Antibody design against a RelE/ParE family toxin

The target is a RelE/ParE family toxin from a type II toxin-antitoxin system of Alphaproteobacteria, possibly just one domain of it.

Target sequence: MTVRFTRRAIDDIARIFTYLDERSPAGAFSVKRALKRTIETIETFPMGGRVSGWKELRERPVSPYPYVVYWAVEGEDVLIIHIRHAARRPPE

The binder is an antibody Fv, its heavy (HC) and light (LC) chains each numbered sequentially.

Starting sequence: VH: QVQLQESGPGLVKPSQTLSLSCTVSGGSISSSDYYWSWIRQYPGKGLEWIGYIYYGDTTHYNPSLKSRITISQHTSENQFSLKLNSVTVADTAVYYCARMVELTPANSYFDIWGQGTMVTVSS VL: QSVLTQPPSASGSPGQSVTISCTGTSSDVGSFKYVSWYQHHPGKAPKLIISEVSKRPSGVPDRFSGSKSGNTASLTVSGLQAEDEAEYYCSSAVRIFLWVFGGGTKLTVL

Modelled complex:
Amino acid sequence: MTVRFTRRAIDDIARIFTYLDERSPAGAFSVKRALKRTIETIETFPMGGRVSGWKELRERPVSPYPYVVYWAVEGEDVLIIHIRHAARRPPE
Amino acid sequence: QVQLQESGPGLVKPSQTLSLSCTVSGGSISSSDYYWSWIRQYPGKGLEWIGYIYYGDTTHYNPSLKSRITISQHTSENQFSLKLNSVTVADTAVYYCARMVELTPANSYFDIWGQGTMVTVSS
Amino acid sequence: QSVLTQPPSASGSPGQSVTISCTGTSSDVGSFKYVSWYQHHPGKAPKLIISEVSKRPSGVPDRFSGSKSGNTASLTVSGLQAEDEAEYYCSSAVRIFLWVFGGGTKLTVL
């Protein structure tokens, strides 16, 4: 099982942690650890989490923080597609 | 306010390559918040998603057309382009560019569209 | 054939309400979760009128509303006005990196 990241997911991580590091380095560290544990759980149980649209698209919260990881299973690979704050929306 | 405008030739001969550009004004094509899409409408029929580009040259294409499509960014001109190889009469359509918002992989929509440009494939 | 099925036409008189359906019909597409709706006057840019099943973008009149039950999404246009005469398309993501549109509904205001 190989875990891969889309370009969007890489950018999501960078954006989230740039924001968090600026406000609270200790809080950012805690969220990083939770995210790492969440991705490890996804790697171990790729058909776990909640169905996020269709069967192969899954989501899981980065507990206890308000971030959600979205992934798809493609053969023997896990593709992390999106990591977002549960309330974030683009500017109108 | 962001606006999109298609440009390119209106007539293309069979077996040639269709080339279109979309100019973005009032916003940056280099934004990591948006995807830049091509969509077409057949005469008297519905819409078909062709593909998109995300900044950093990441592309995804409709599997039905994938072998014939290239979508590219032209950052200095704030443009993105479509090339469709080996066209036939079946590729005659109005071609739109559109900005796509992806809130989650299953929750997305096309929030800003160009006016469209008609492309006829004829000898 | 579209995996999202819409009636080809709909009509109503000024002031009435009309509902346009969008149903997932392909066995390869399970229940779609989110839908967006587009209004298209020929010769103009298509316009997003509903996103996320039921959300109206800024500037869209509140006489446009969206809903969904099971595999069927609905666009309702209340208080019909002449300018509502247009083509209406639903759209959804149906798998990772693939988007589809419904066949379109031509709304006539009588």

The site includes helical Arg7, Arg8, Asp11 and Arg15, strand residues Leu57, Tyr70, Leu79, Ile81, His82 and Arg84, and loop residues Thr6, Arg50, Gly53 and Trp54. Residues without an HC or LC label are the target's. All structures and binding effects here are computed, not measured. Each design is compared with the parent sequence, the best so far.

1. Were the binder to take on glutamate in place of HC Pro105 and phenylalanine in place of LC Arg95, the predicted result would be a large loss of binding. The proline packs against Leu57, Tyr70, Ile81 and His82, a largely nonpolar patch that probably disfavors a charge. The arginine only grazes Trp54. No reliable pose emerges.

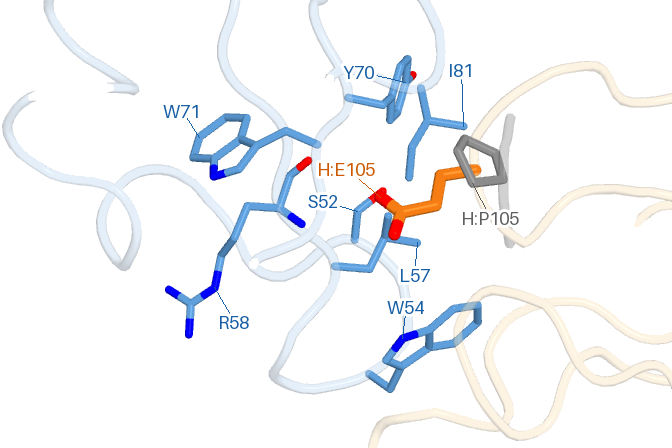
Glutamate in place of HC Pro105 near Leu57, Tyr70 and Ile81, overlaid on the parent pose, with the old side chain gray, the new orange and target residues blue. Each close-up shows one of several predicted models, with close polar atoms joined by dashes; some don't hold up in repeat predictions, and the text doesn't count them.

2. With arginine in place of HC Tyr54 and leucine in place of LC Phe97, predicted binding is far looser. The tyrosine lies against Arg7 and Arg8, where another positive charge may be repelled, and the phenylalanine rests on Leu79. The new contacts are uncertain.

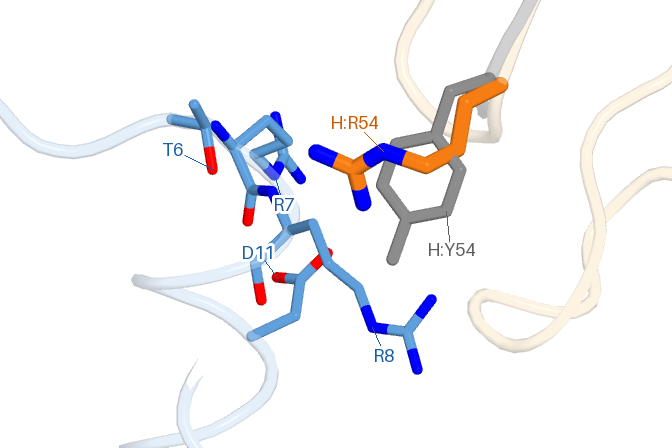
Arginine in place of HC Tyr54, overlaid on the parent pose beside Arg7, Arg8 and Asp11.

3. Consider asparagine in place of HC Glu102 and serine in place of HC Tyr109. Computed affinity is greatly lowered, and the pose becomes unreliable. The glutamate only brushes Arg8 and His82, and the tyrosine Pro90, so contacts do not explain the loss.

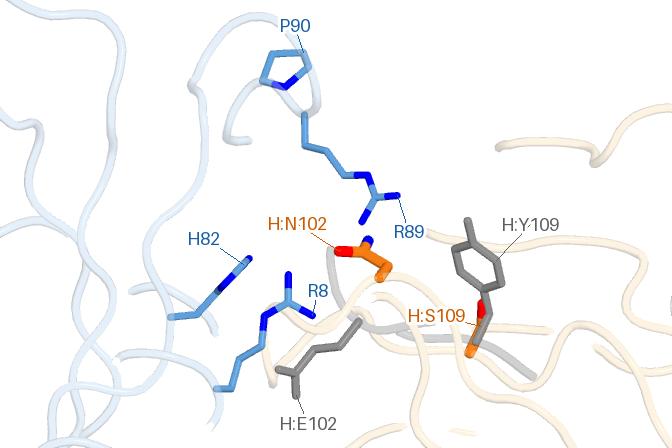
Asparagine in place of HC Glu102 and serine in place of HC Tyr109, with Arg8, His82 and Pro90.

4. It seems that glutamate in place of HC Thr58, with asparagine in place of LC Lys33, favors predicted binding. Where threonine grazed Arg7, glutamate packs on Thr6 and Arg7 and hydrogen-bonds to the Arg7 backbone. Asparagine removes a positive charge near Arg50 and hydrogen-bonds to the Gly53 backbone. Either could help offset the lost salt bridge between HC Asp33 and Arg88. This becomes the parent sequence.

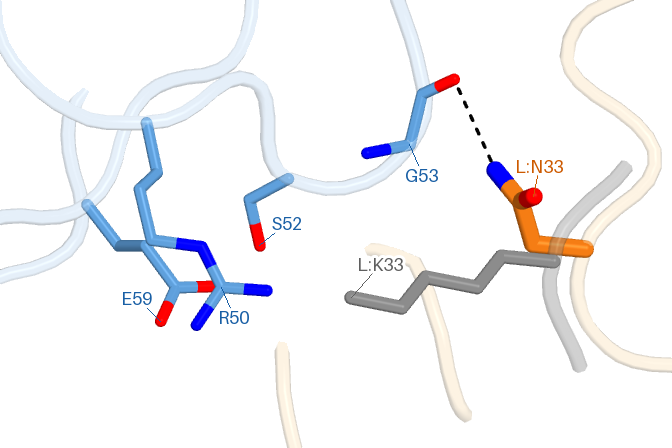
Asparagine in place of LC Lys33, near Arg50 and Gly53.

5. Once arginine in place of HC Ser32, asparagine in place of HC Asp33 and glutamate in place of HC Pro105 are present, expected affinity is much lower. No dependable pose is found. Serine hydrogen-bonded to Arg15 and aspartate lay nearby, so added positive charge may be unwelcome. The proline's packing is also given up.

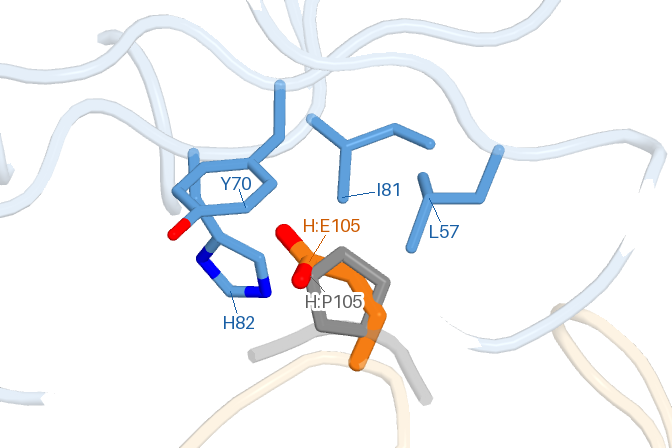
Glutamate in place of HC Pro105, with Leu57, Tyr70, Ile81 and His82.

6. Were the binder to carry threonine in place of HC Glu102, glutamate in place of HC Leu103 and phenylalanine in place of HC Pro105, modelled binding would fall sharply. Threonine loses the hydrogen bond the parent's glutamate makes to His82, while the new glutamate gains a salt bridge with Arg84. Phenylalanine packs on Ile81 but not Leu57 or Tyr70, suggesting that nonpolar character alone cannot reproduce proline's fit.

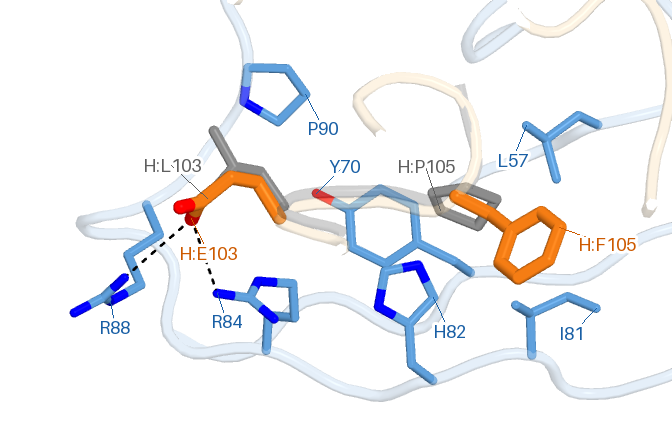
Phenylalanine in place of HC Pro105 and glutamate in place of HC Leu103, with Leu57, Tyr70, Ile81 and Arg84.

7. With arginine in place of HC Tyr55, lysine in place of LC Asn33 and proline in place of LC Ala93, predicted binding is tighter. Tyrosine scarcely met Asp11, whereas arginine forms a salt bridge with it, a plausible source of the gain despite nearby Arg7. The restored lysine gives up the Gly53 hydrogen bond and again approaches Arg50, and proline only skims Trp54. All three replacements enter the parent sequence.

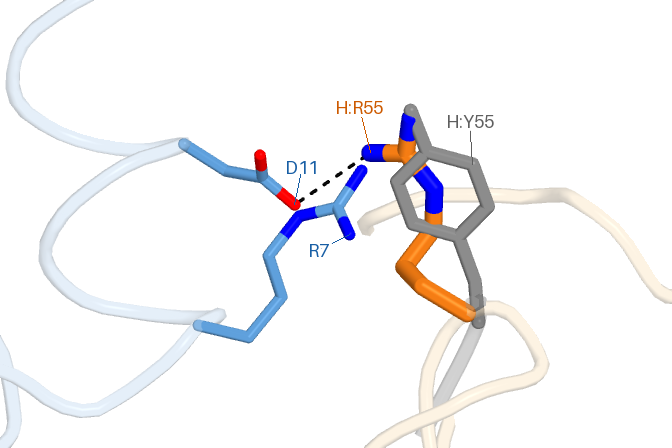
Arginine in place of HC Tyr55, with Arg7 and Asp11.

8. Consider phenylalanine in place of HC Tyr35, glycine in place of HC Tyr54 and phenylalanine in place of LC Lys33. Computed affinity is lowered. HC Phe35 packs on Arg8 but lacks the hydroxyl to hydrogen-bond with it. Glycine loses both packing on Arg7 and Arg8 and a hydrogen bond to Asp11, and LC Phe33 finds no steady partner. These losses apparently outweigh a new salt bridge from HC Arg55 to Asp12.

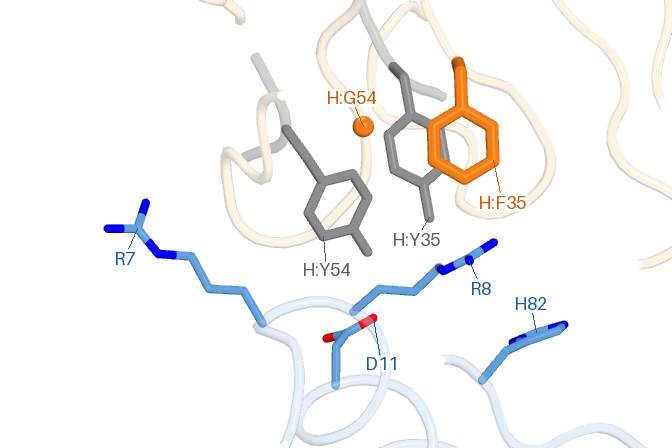
Glycine in place of HC Tyr54 and phenylalanine in place of HC Tyr35, with Arg7, Arg8 and Asp11.

9. Lysine in place of HC Arg55, glycine in place of HC Glu102 and glutamate in place of HC Leu103 together seem very unfavorable to predicted binding. Lysine keeps the Asp11 salt bridge. Glycine loses the His82 contacts, and the backbone hydrogen bond of HC position 103 shifts from Arg84 to His82. HC Pro105 comes away from Leu57, Tyr70 and His82, perhaps because flexible glycine unsettles the loop.

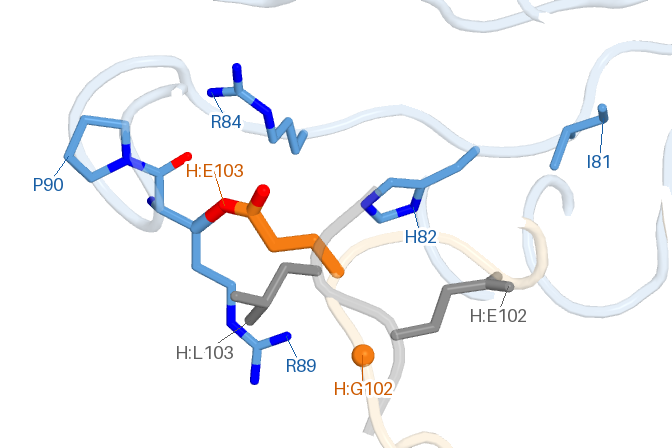
Glutamate in place of HC Leu103 and glycine in place of HC Glu102, with His82 and Arg84.

10. Once methionine in place of HC Glu102 and glutamate in place of HC Leu103 are present, expected affinity is higher. Methionine trades the His82 hydrogen bond for light contact with Arg8, Ile81 and His82. Glutamate gives up leucine's packing on Pro90, but its backbone bonds to both His82 and Arg84, and HC Pro105 stays seated. The same glutamate appears in designs 6 and 9, so its value probably depends on the surrounding loop. Both replacements join the parent sequence.

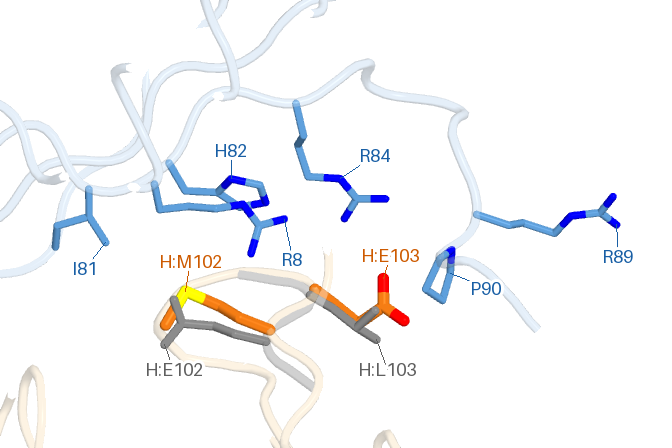
Glutamate in place of HC Leu103 and methionine in place of HC Glu102, with Ile81, His82 and Arg84.

11. Were the binder given histidine in place of HC Tyr34 and lysine in place of HC Glu58, a large loss of binding would be predicted. The tyrosine has no steady target contact, but the glutamate hydrogen-bonds to the backbone of Arg7 and Arg8. Lysine cannot accept such bonds and may repel those arginines, though its position is uncertain.

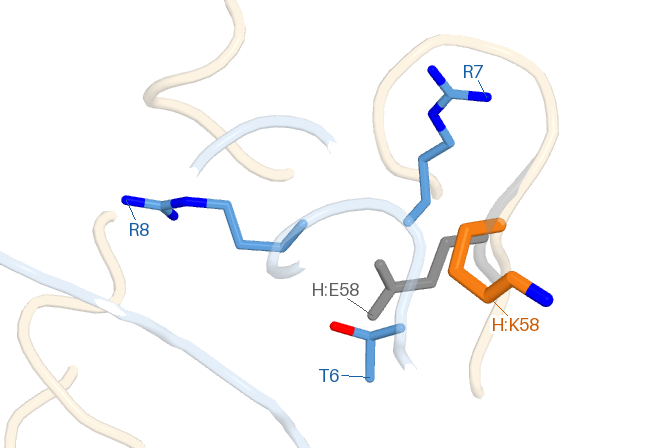
Lysine in place of HC Glu58, overlaid on the parent pose near Thr6, Arg7 and Arg8.

12. With aspartate in place of HC Arg55, serine in place of HC Glu58 and threonine in place of HC Pro105, modelled binding is much looser, with no trustworthy pose. Aspartate would face Asp11 with like charge, serine may be too short to reach the Arg7 backbone, and threonine lacks proline's ring. Any could contribute.

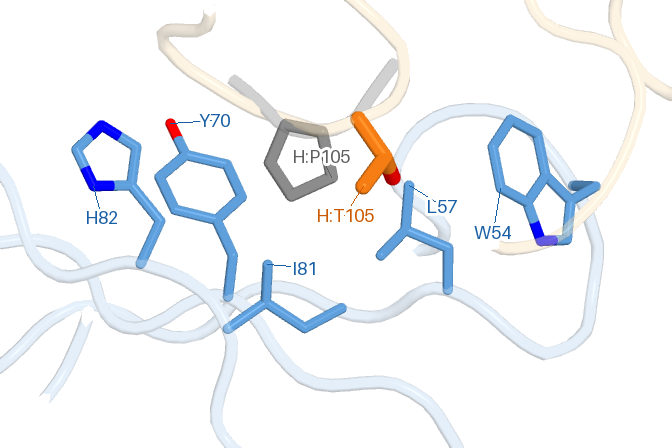
Threonine in place of HC Pro105, overlaid on the parent pose near Leu57, Tyr70 and Ile81.

13. Consider aspartate in place of HC Tyr54 and asparagine in place of LC Lys33. Computed affinity drops steeply, and the pose is unresolved. This asparagine was tolerated in design 4, so suspicion falls on aspartate, which lacks a ring to lay against Arg7 and Arg8 and may repel Asp11.

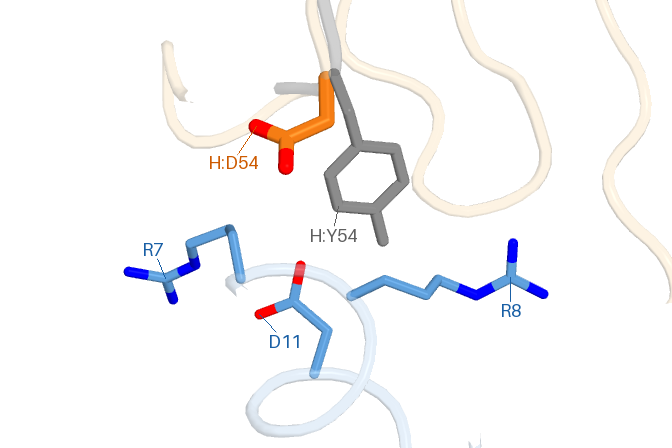
Aspartate in place of HC Tyr54, overlaid on the parent pose near Arg7, Arg8 and Asp11.

14. It seems that glutamine in place of HC Tyr35, with glutamate in place of LC Arg95, strongly disfavors predicted binding. Tyrosine both packs on and hydrogen-bonds to Arg8, which flexible glutamine may fail to match. The arginine only grazes Trp54, yet is also replaced in design 1 and could matter indirectly. No clear pose settles the question.

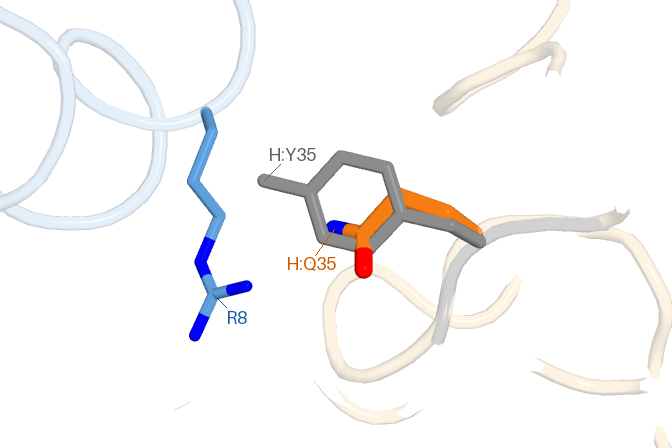
Glutamine in place of HC Tyr35, overlaid on the parent pose beside Arg8.

15. Once phenylalanine in place of HC Tyr54 and valine in place of HC Glu58 are present, expected affinity is far lower, and the pose is doubtful. Neither side chain can hydrogen-bond, so the links to Asp11 and the backbone of Arg7 and Arg8 are presumably lost.

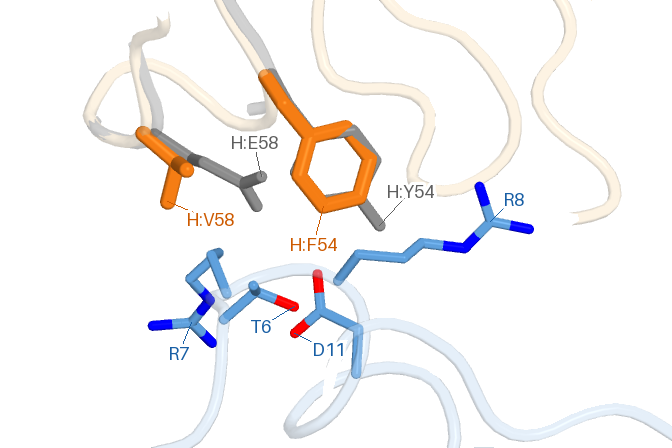
Valine in place of HC Glu58 and phenylalanine in place of HC Tyr54, overlaid on the parent pose near Arg7, Arg8 and Asp11.

Design 10 is the best overall, with a confidently modelled interface and far better predicted binding than the start. It carries HC Arg55, Glu58, Met102 and Glu103, plus LC Pro93.

Final sequence: VH: QVQLQESGPGLVKPSQTLSLSCTVSGGSISSSDYYWSWIRQYPGKGLEWIGYIYRGDETHYNPSLKSRITISQHTSENQFSLKLNSVTVADTAVYYCARMVMETPANSYFDIWGQGTMVTVSS VL: QSVLTQPPSASGSPGQSVTISCTGTSSDVGSFKYVSWYQHHPGKAPKLIISEVSKRPSGVPDRFSGSKSGNTASLTVSGLQAEDEAEYYCSSPVRIFLWVFGGGTKLTVL

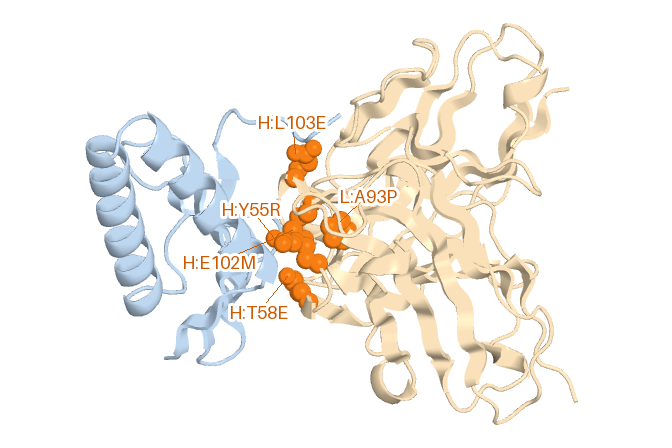
The final complex, target pale blue and binder pale orange, with side chains that differ from the start as orange spheres.

Because replacements always come in groups, single-position preferences remain inferences. At the helix, the predictions favor tyrosines at HC positions 35 and 54 for packing and hydrogen bonding, a positive HC Arg55 facing Asp11, and HC Glu58 accepting backbone hydrogen bonds from Arg7 and Arg8. HC Ser32 and HC Asp33 supply polar partners for Arg15.

At the strands, they favor compact HC Pro105 against Leu57, Tyr70, Ile81 and His82, with HC Met102 and HC Glu103 together in a loop whose backbone bonds to His82 and Arg84. Nonpolar LC Ile96 and LC Phe97 cover Ile81 and Leu79, while HC Ala106 and LC Pro93 meet Trp54. The predictions argue against replacing HC Pro105 or either of those tyrosines, putting positive charge at HC position 54 or 58, or setting an acid opposite Asp11.